A nanobody against a putative phage head-tail adaptor

The target was a putative SPP1-family phage head-tail adaptor from Sporomusaceae, or possibly one domain of it. Its binding site lay mainly on beta strands and a short loop, where lysines stood among hydrophobic and aromatic side chains. Every structure and outcome described here reflects a computational prediction of the interface, not a laboratory measurement.

Target sequence: MSVAAKNKKIILQEPIKVEDDKGGRAVTGYNSYTVWAEFWKPKVVTADSTGTMLSELTRNIIIWRRSDIRKGWRVLYGSKIFSVEHVYDWEKNETMLVCKEVVR

Starting nanobody, numbered sequentially rather than by an antibody scheme: QVQLAETGGGLVQPGGARTLSCAASESISSDDIMGWYRQAPGKPRELVAEIAIGDITIYGDSLKGRFTISRDNAANTVNLQMNNLAPEDTALYYCNANIYGDWDDDSYWGQGTQVTVSS

A model of the two together, with the target as the first chain:
């Protein structure tokens, strides 16, 4: 357990979805929560066999354990926005968020 | 280097109200998070309220409705209005600011201001 490593304050955003009369769902806002987090180094991924360098950046973000986060949540870190793509239980009492930066 | 100065603490009777103010020594951007934490004797420090980008407000458990956070960007201040105070609100209240750069951030804390609610 590394309390010192969780030194980045972030905002978690839970989308608020409301079903419309047509059976669709629309995001009407977000519930927001502040937590402390650890960011792992970003990963640069070469996307295809043509040799084209893609700057797709995934970011692993470690927070204290919670069970409510789902794919589709967002993370705010200063002016940066990340979308949560995967959520895993991590270590004894942590949650790992695998995120992609949303283009600004 | 940002310095934070808290004011507004003191002795308050139960049911009373108090406004805490935190002034920052430098300009704070809308991307930064400012807010209040408190620590009572023998207890861990806990979130009271924070205000962030787009005036997103976040409150500690059971404090929404009694406590209201607001920001005055022109004055570089963040204010905490506390209503209907009770003895369990007795604590040292700390101002906190998280200032964000590109891929880094700095966190700053004030010295704290004591709020004491007595019968």
């Amino acid at each position: 357990m590394s309390v010192a490593a969780k030194n980045k304050k972030i905002i978690l955003q839970e989308p608020i979805k409301v079903e419309d009369d047509k059976g669709g769902r629309a995001v009407t806002g977000y519930n927001s929560y502040t937590v402390w987090a650890e960011f792992w180094k970003p990963k640069v991924v070469t996307a295809d066999s043509t040799g084209t360098m893609l700057s797709e950046l995934t970011r692993n973000i470690i927070i204290w354990r919670r069970s409510d986060i789902r794919k589709g949540w967002r993370v705010l870190y200063g002016s940066k926005i990340f979308s949560v793509e995967h959520v895993y239980d991590w270590e004894k009492n942590e949650t790992m968020l695998v995120c992609k930066e949303v283009v600004r | 280097q940002v310095q934070l100065a808290e004011t507004g603490g003191g002795l308050v009777q139960p049911g009373g109200a108090r406004t805490l103010s935190c002034a920052a020594s430098e300009s704070i951007s809308s991307d930064d998070i400012m807010g209040w934490y408190r620590q009572a004797p023998g207890k861990p420090r806990e979130l009271v309220a924070e205000i962030a980008i787009g005036d997103i407000t976040i409150y500690g458990d059971s404090l929404k409705g009694r406590f209201t956070i607001s920001r005055d960007n022109a004055a570089n201040t963040v204010n905490l209005q506390m209503n209907n105070l009770a003895p369990e609100d007795t604590a040292l209240y700390y101002c906190n600011a998280n200032i964000y750069g590109d891929w880094d951030d700095d966190s700053y804390w004030g010295q704290g201001t004591q709020v004491t609610v007595s019968s």

At the outset, target Lys9 was surrounded by the binder's Ile33, Tyr37, Glu50, Asn96 and Asn98. The binder's CDR2 lay against target residues 32 to 34, while CDR1 and CDR3 met the turn from Tyr77 to Lys80. Each step was made from, and compared with, the best design so far, called the reference.

The first step combined Ile56Val, Ile58Ala and Asp105Asn, after which the complex was predicted to be far less stable. Binder Ile58 had covered target Ile11 and residues 32 to 34, and Asp105 had formed a salt bridge with target Lys8. The variant could not be placed reliably. Lost hydrophobic surface and lost charge were both plausible causes.

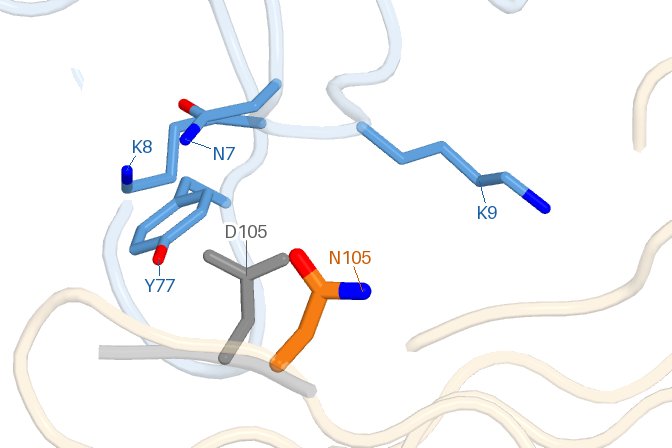
Asp105Asn near target Lys8 and Tyr77, with the old side chain gray, the new one orange and target residues blue. Dashes in these pictures mark polar contacts in a single prediction; the text counts only contacts that most of the models share.

The variant with Ile58Phe, Asn96His and Tyr100Phe was modelled as engaging the target far less strongly than the reference. It put rings in place of the isoleucine against target Ile11 and the amide bonded to target Lys9, and removed a hydroxyl from CDR3. Crowding was possible, but no dependable pose emerged to show it.

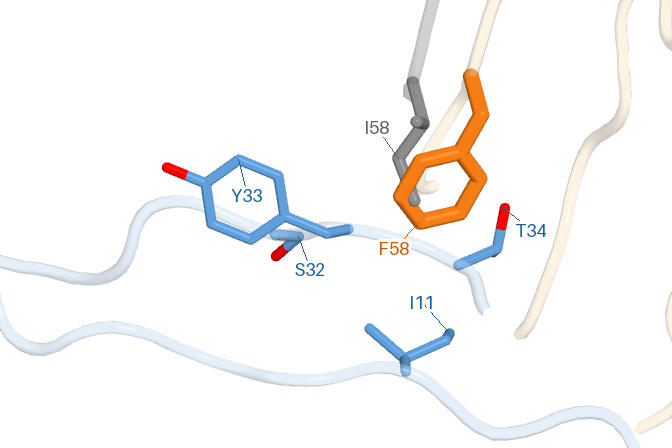
Ile58Phe beside target Ile11, Ser32, Tyr33 and Thr34.

Ile56Asn, Ile58Thr and Tyr100Leu together gave a far worse predicted binder. The CDR2 isoleucines became polar, and CDR3 lost the ring that had rested on target Tyr77 and Gly78. Either change might have weakened packing, although the new geometry remained uncertain.

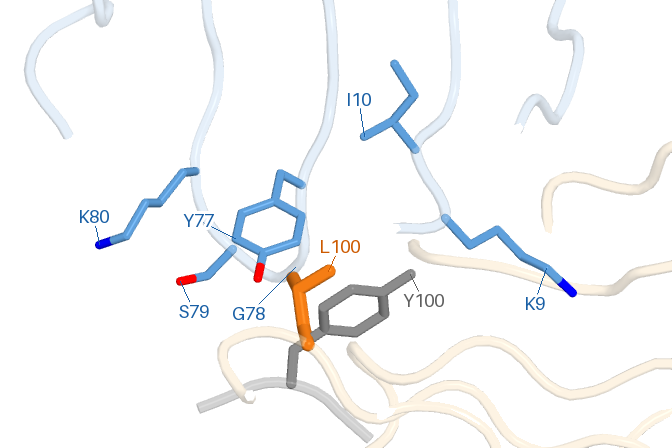
Tyr100Leu, laid onto the earlier pose, with target Lys9, Tyr77 and Gly78.

Asp31Val alone was predicted to impair binding severely. In CDR1, Asp31 had lain against target Gly78 and Ser79, whereas the valine variant found no convincing position. A branched, nonpolar side chain may have suited the polar backbone of this turn poorly.

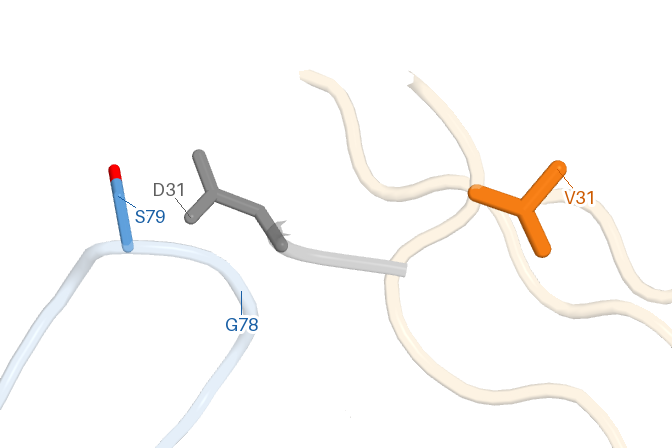
Asp31Val, laid onto the earlier pose, beside target Gly78 and Ser79.

With Ile56Phe included, the binder was expected to fall far short of the reference. Ile56 in CDR2 had only grazed target Gln13, Ser32 and Leu76, yet its replacement left the complex poorly defined. Such light contacts did not explain so large an effect.

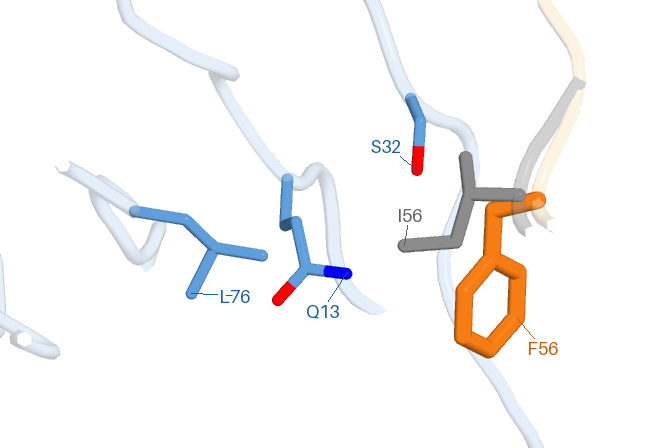
Ile56Phe, laid onto the earlier pose, near target Gln13, Ser32 and Leu76.

Following Ile53Arg, also in CDR2, the computed complex was far more stable. Isoleucine had scarcely reached target Leu76, but arginine lay against both Leu76 and Ile81. Its long aliphatic stem can cover hydrophobic surface while leaving the charged tip exposed, and that reach apparently outweighed the loss of the hydrogen bond from binder Asn98 to target Lys9. This variant became the reference.

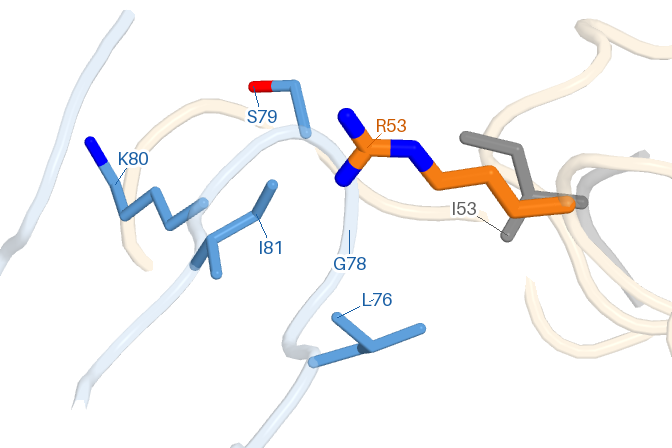
Ile53Arg with target Leu76, Gly78, Ser79, Lys80 and Ile81.

The Trp103Lys variant was predicted to engage the target less strongly than the new reference. The CDR3 tryptophan had nestled among target Arg59, Tyr77, Lys80 and Phe82, while lysine made no lasting contact. The salt bridge from binder Asp102 to target Lys80 also disappeared, as did the backbone hydrogen bond from binder Asp104 to target Tyr77. A flexible cation was probably a poor substitute for a broad ring in this already positive patch.

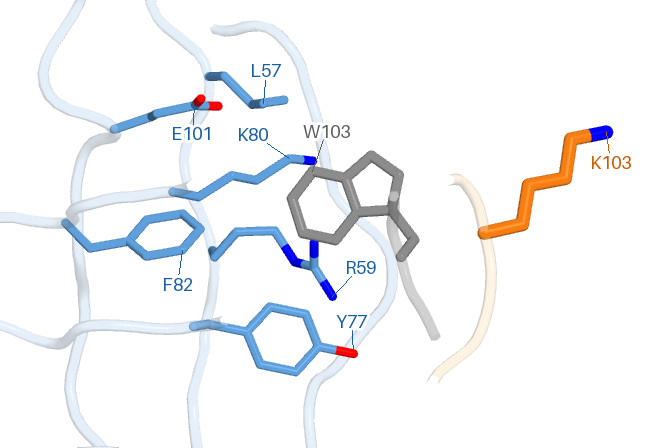
Trp103Lys with target Arg59, Tyr77, Lys80 and Phe82.

Asp31Tyr, Glu50Leu and Ile56His made a far worse binder in the prediction. Leucine could reproduce neither the salt bridge from binder Glu50 to target Lys9 nor its hydrogen bond to target Thr34. However, the pose was unresolved and the other two positions had already proved sensitive, so the loss could not be assigned to one mutation.

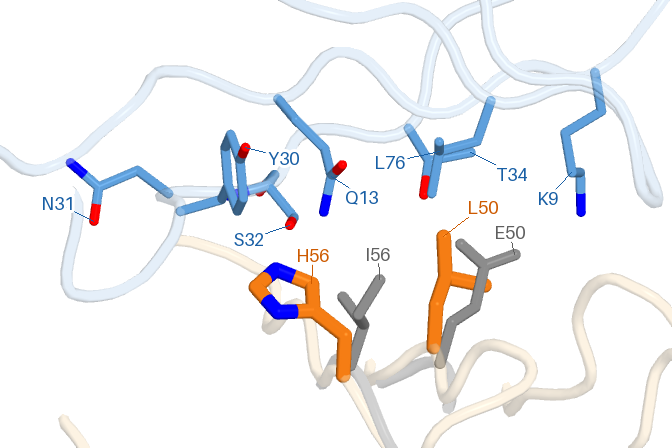
Ile56His and Glu50Leu, laid onto the earlier pose, near target Lys9, Gln13, Ser32 and Thr34.

Asp102Gln was computed to weaken binding greatly. In CDR3, Asp102 had paired with target Lys80, and a longer, neutral amide could not supply that charge. No trustworthy arrangement of the complex remained, suggesting that the aspartate helped to position this loop.

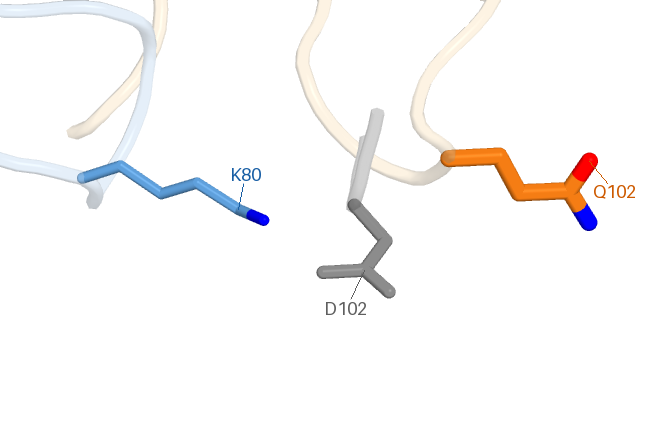
Asp102Gln beside target Lys80.

Carrying Tyr100Ala, the binder was expected to underperform the reference. Tyrosine had hydrogen-bonded to the backbone of target Lys9 while covering Tyr77 and Gly78, and alanine kept only the Tyr77 contact. Binder Gly101 gained backbone hydrogen bonds to target Lys8 and Tyr77, but binder Asn96 and Asp102 lost their lysine partners. The loop seemed to adjust without making up for the missing ring.

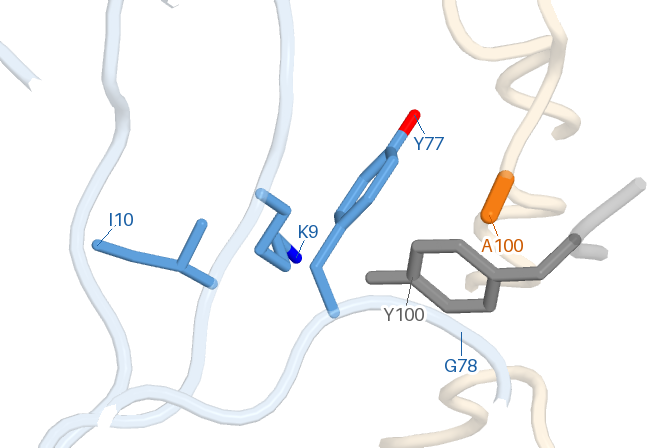
Tyr100Ala with target Lys9, Ile10, Tyr77 and Gly78.

After Asp102Ser, the modelled complex was far less stable. The salt bridge to target Lys80 vanished, and serine found no regular partner. Binder Trp103 also drew away from target Arg59 and Lys80, and binder Ile58 from target Ile11. Both a shorter and a longer neutral residue had now fared badly, which suggested that this reference relied on the charge or shape of aspartate.

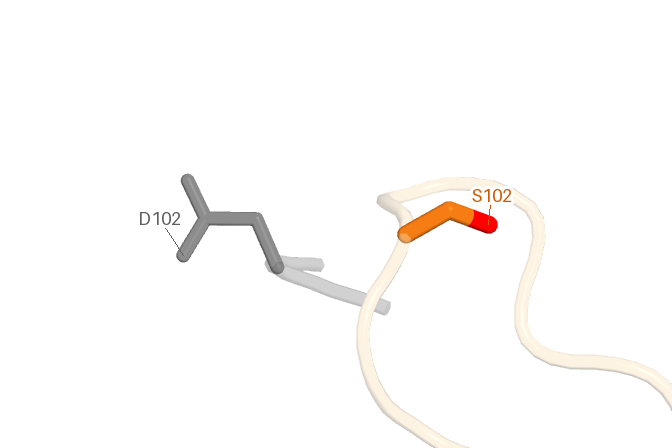
Asp102Ser, with the old binder laid onto the new pose and no target residue near enough to draw.

The variant combining Asp55Asn, Ile99Val and Ser107Asn was predicted to engage the target more strongly than the reference. Binder positions 55 and 99 had no persistent contact before or after, but Asn107 in CDR3 reached target Trp36, which serine had not. Binder Tyr100 also settled against target Lys9. In exchange, binder Asp102 lost its salt bridge, Trp103 its contact with target Phe82, and Asp104 its backbone bond to target Tyr77. The salt bridge was thus dispensable in this arrangement. The step did not separate the three mutations, and all passed into the new reference.

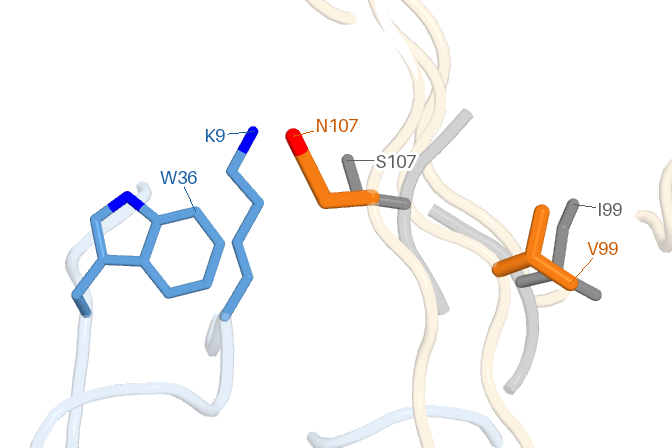
Ser107Asn and Ile99Val with target Lys9 and Trp36.

Tyr100Glu yielded a far worse predicted binder. Glutamate still touched target Tyr77 but gave up Lys9 and Gly78, and binder Trp103 left target Phe39 and Arg59. New backbone hydrogen bonds elsewhere did not compensate. Despite the nearby lysines, this position appeared to need the shape and hydroxyl of tyrosine more than a negative charge.

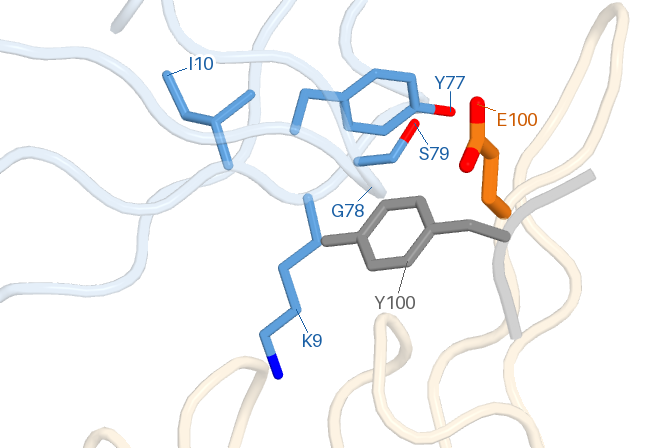
Tyr100Glu near target Lys9, Tyr77 and Gly78.

Together, Ile56Val, Trp103Thr and Asp105Glu were predicted to impair binding greatly. Threonine retained none of the tryptophan's contacts with target Lys8, Phe39, Arg59, Tyr77 and Lys80. Glutamate kept the aspartate's charge but lost its hydrogen bond to target Tyr77, and valine merely brushed target Ser32. The depleted CDR3 interface was a likely cause, although each mutation's share was unknown.

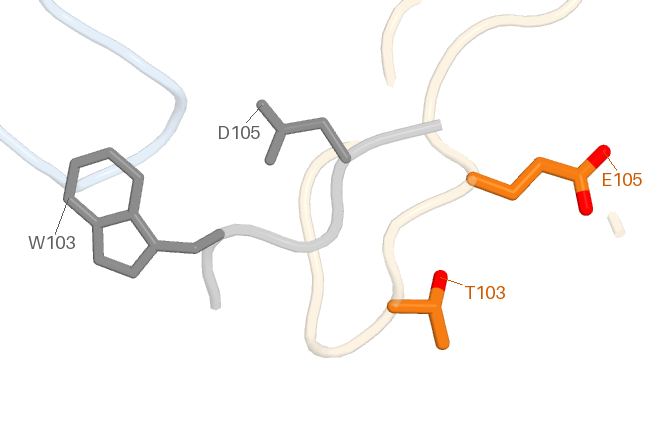
Trp103Thr and Asp105Glu, with the old binder laid onto the new pose and no target residue within drawing range.

With Tyr100Pro in place, the binder was expected to trail the reference. Proline preserved packing against target Tyr77 and Gly78 but could not donate a hydrogen bond to the Lys9 backbone. As with alanine and glutamate, binder Asn96 lost its bond to target Lys9 and binder Trp103 parted from target Arg59. Tyrosine therefore seemed to organize its neighbors as well as make its own contacts.

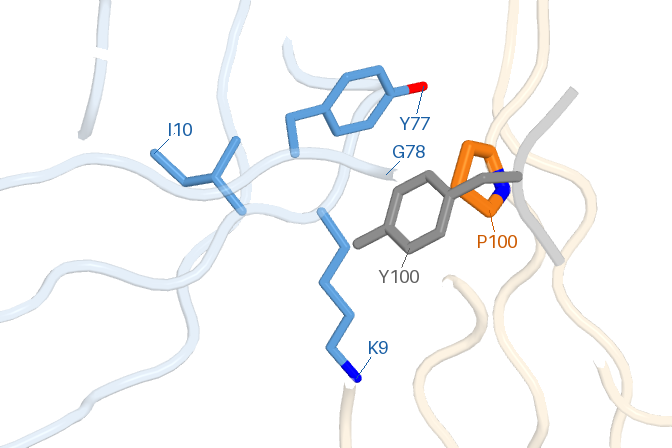
Tyr100Pro beside target Lys9, Ile10, Tyr77 and Gly78.

Following the reversion Asn107Ser, the computed complex was less stable. Contact with target Trp36 disappeared, along with the packing of binder Tyr100 against target Lys9 and the backbone bond from binder Trp103 to target Lys8. The older contacts of binder residues 102 to 104 returned. This isolated a contribution from Asn107, which apparently favored a different seating of CDR3, and the asparagine was kept.

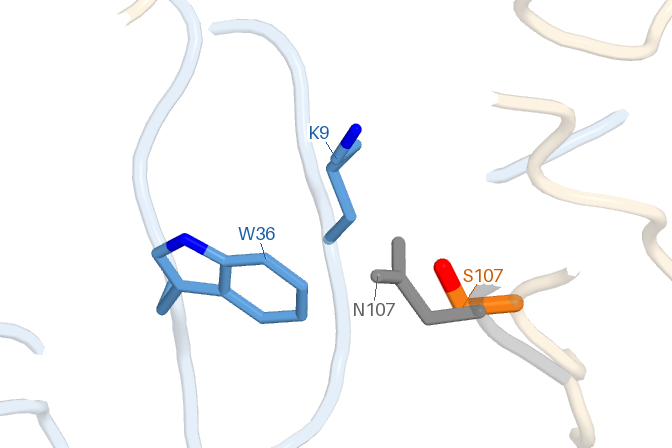
Asn107Ser with target Lys9 and Trp36.

The variant bearing Asp31Thr, Glu50Thr and Trp103Tyr was modelled as engaging the target far less strongly than the reference. It removed the charged partner of target Lys9, altered the residue facing target Gly78 and Ser79, and shrank the ring beside target Arg59. Without a credible pose or separate variants, these effects could not be untangled.

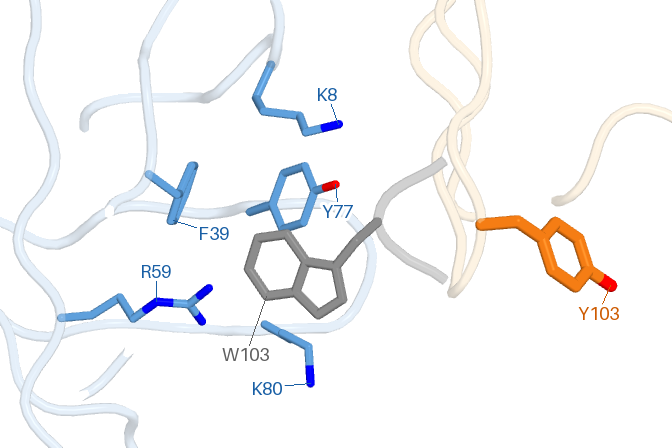
Trp103Tyr, laid onto the earlier pose, with target Lys8, Phe39, Arg59, Tyr77 and Lys80.

Ile56Ser produced a far worse predicted binder. The glancing contacts with target Gln13, Ser32 and Leu76 gave way to an ill-defined complex. Since small, polar serine and large phenylalanine had each been damaging alone, isoleucine may have supported the shape of CDR2, a role that its target contacts would not reveal.

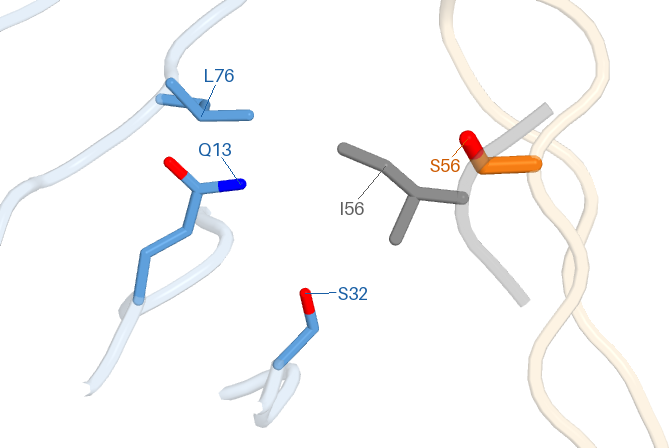
Ile56Ser near target Gln13, Ser32 and Leu76.

Glu50Asp, Arg53Gly and Asn96Leu were jointly computed to weaken binding severely. In this reference, binder Arg53 lay along target Leu76, Ser79 and Ile81 and hydrogen-bonded to the backbone of Gly78 and Ser79. Glycine removed that side chain, while the other mutations shortened one partner of target Lys9 and made another nonpolar. Any of these could have contributed, and the variant's placement was unreliable.

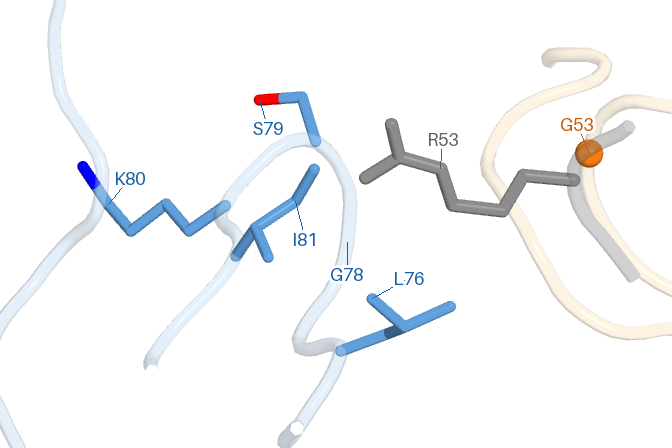
Arg53Gly, laid onto the earlier pose, with target Leu76, Gly78, Ser79 and Ile81.

The best design overall carried Ile53Arg, Asp55Asn, Ile99Val and Ser107Asn. Its interface was modelled with confidence, and its predicted binding was far better than that of the starting nanobody.

Final sequence: QVQLAETGGGLVQPGGARTLSCAASESISSDDIMGWYRQAPGKPRELVAEIARGNITIYGDSLKGRFTISRDNAANTVNLQMNNLAPEDTALYYCNANVYGDWDDDNYWGQGTQVTVSS

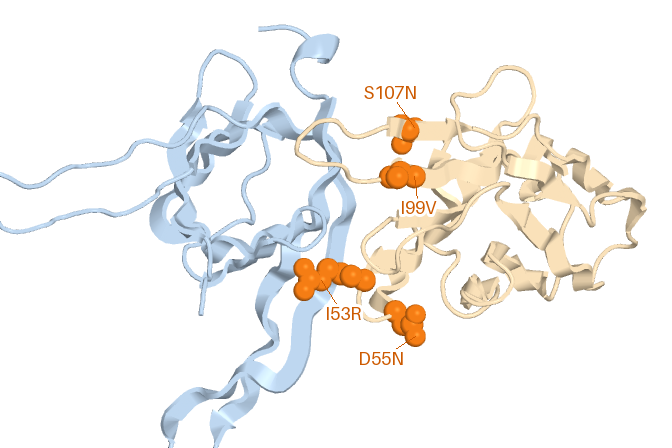
The whole final complex, with the target pale blue, the binder pale orange and side chains that differ from the start as orange spheres.

The predictions favored a binder that enclosed target Lys9 with an acid at position 50 and hydrogen-bond acceptors at Tyr37 and Asn96, while its hydrophobic Ile33 and Ile58 covered target Ile11. None of these was varied alone, so their roles rested largely on contacts. Single mutations gave firmer support for a long arginine at 53 across target Leu76 and Ile81, tyrosine at 100 bridging target Lys9 and Tyr77, tryptophan at 103 in the basic and aromatic patch, and asparagine at 107 against target Trp36.

The predictions disfavored trading those CDR3 rings for small or charged residues, placing valine at Asp31, and replacing Ile56 with a bulkier or polar side chain, however slight its contacts. They also disfavored neutralizing binder Asp102, at least while it paired with target Lys80.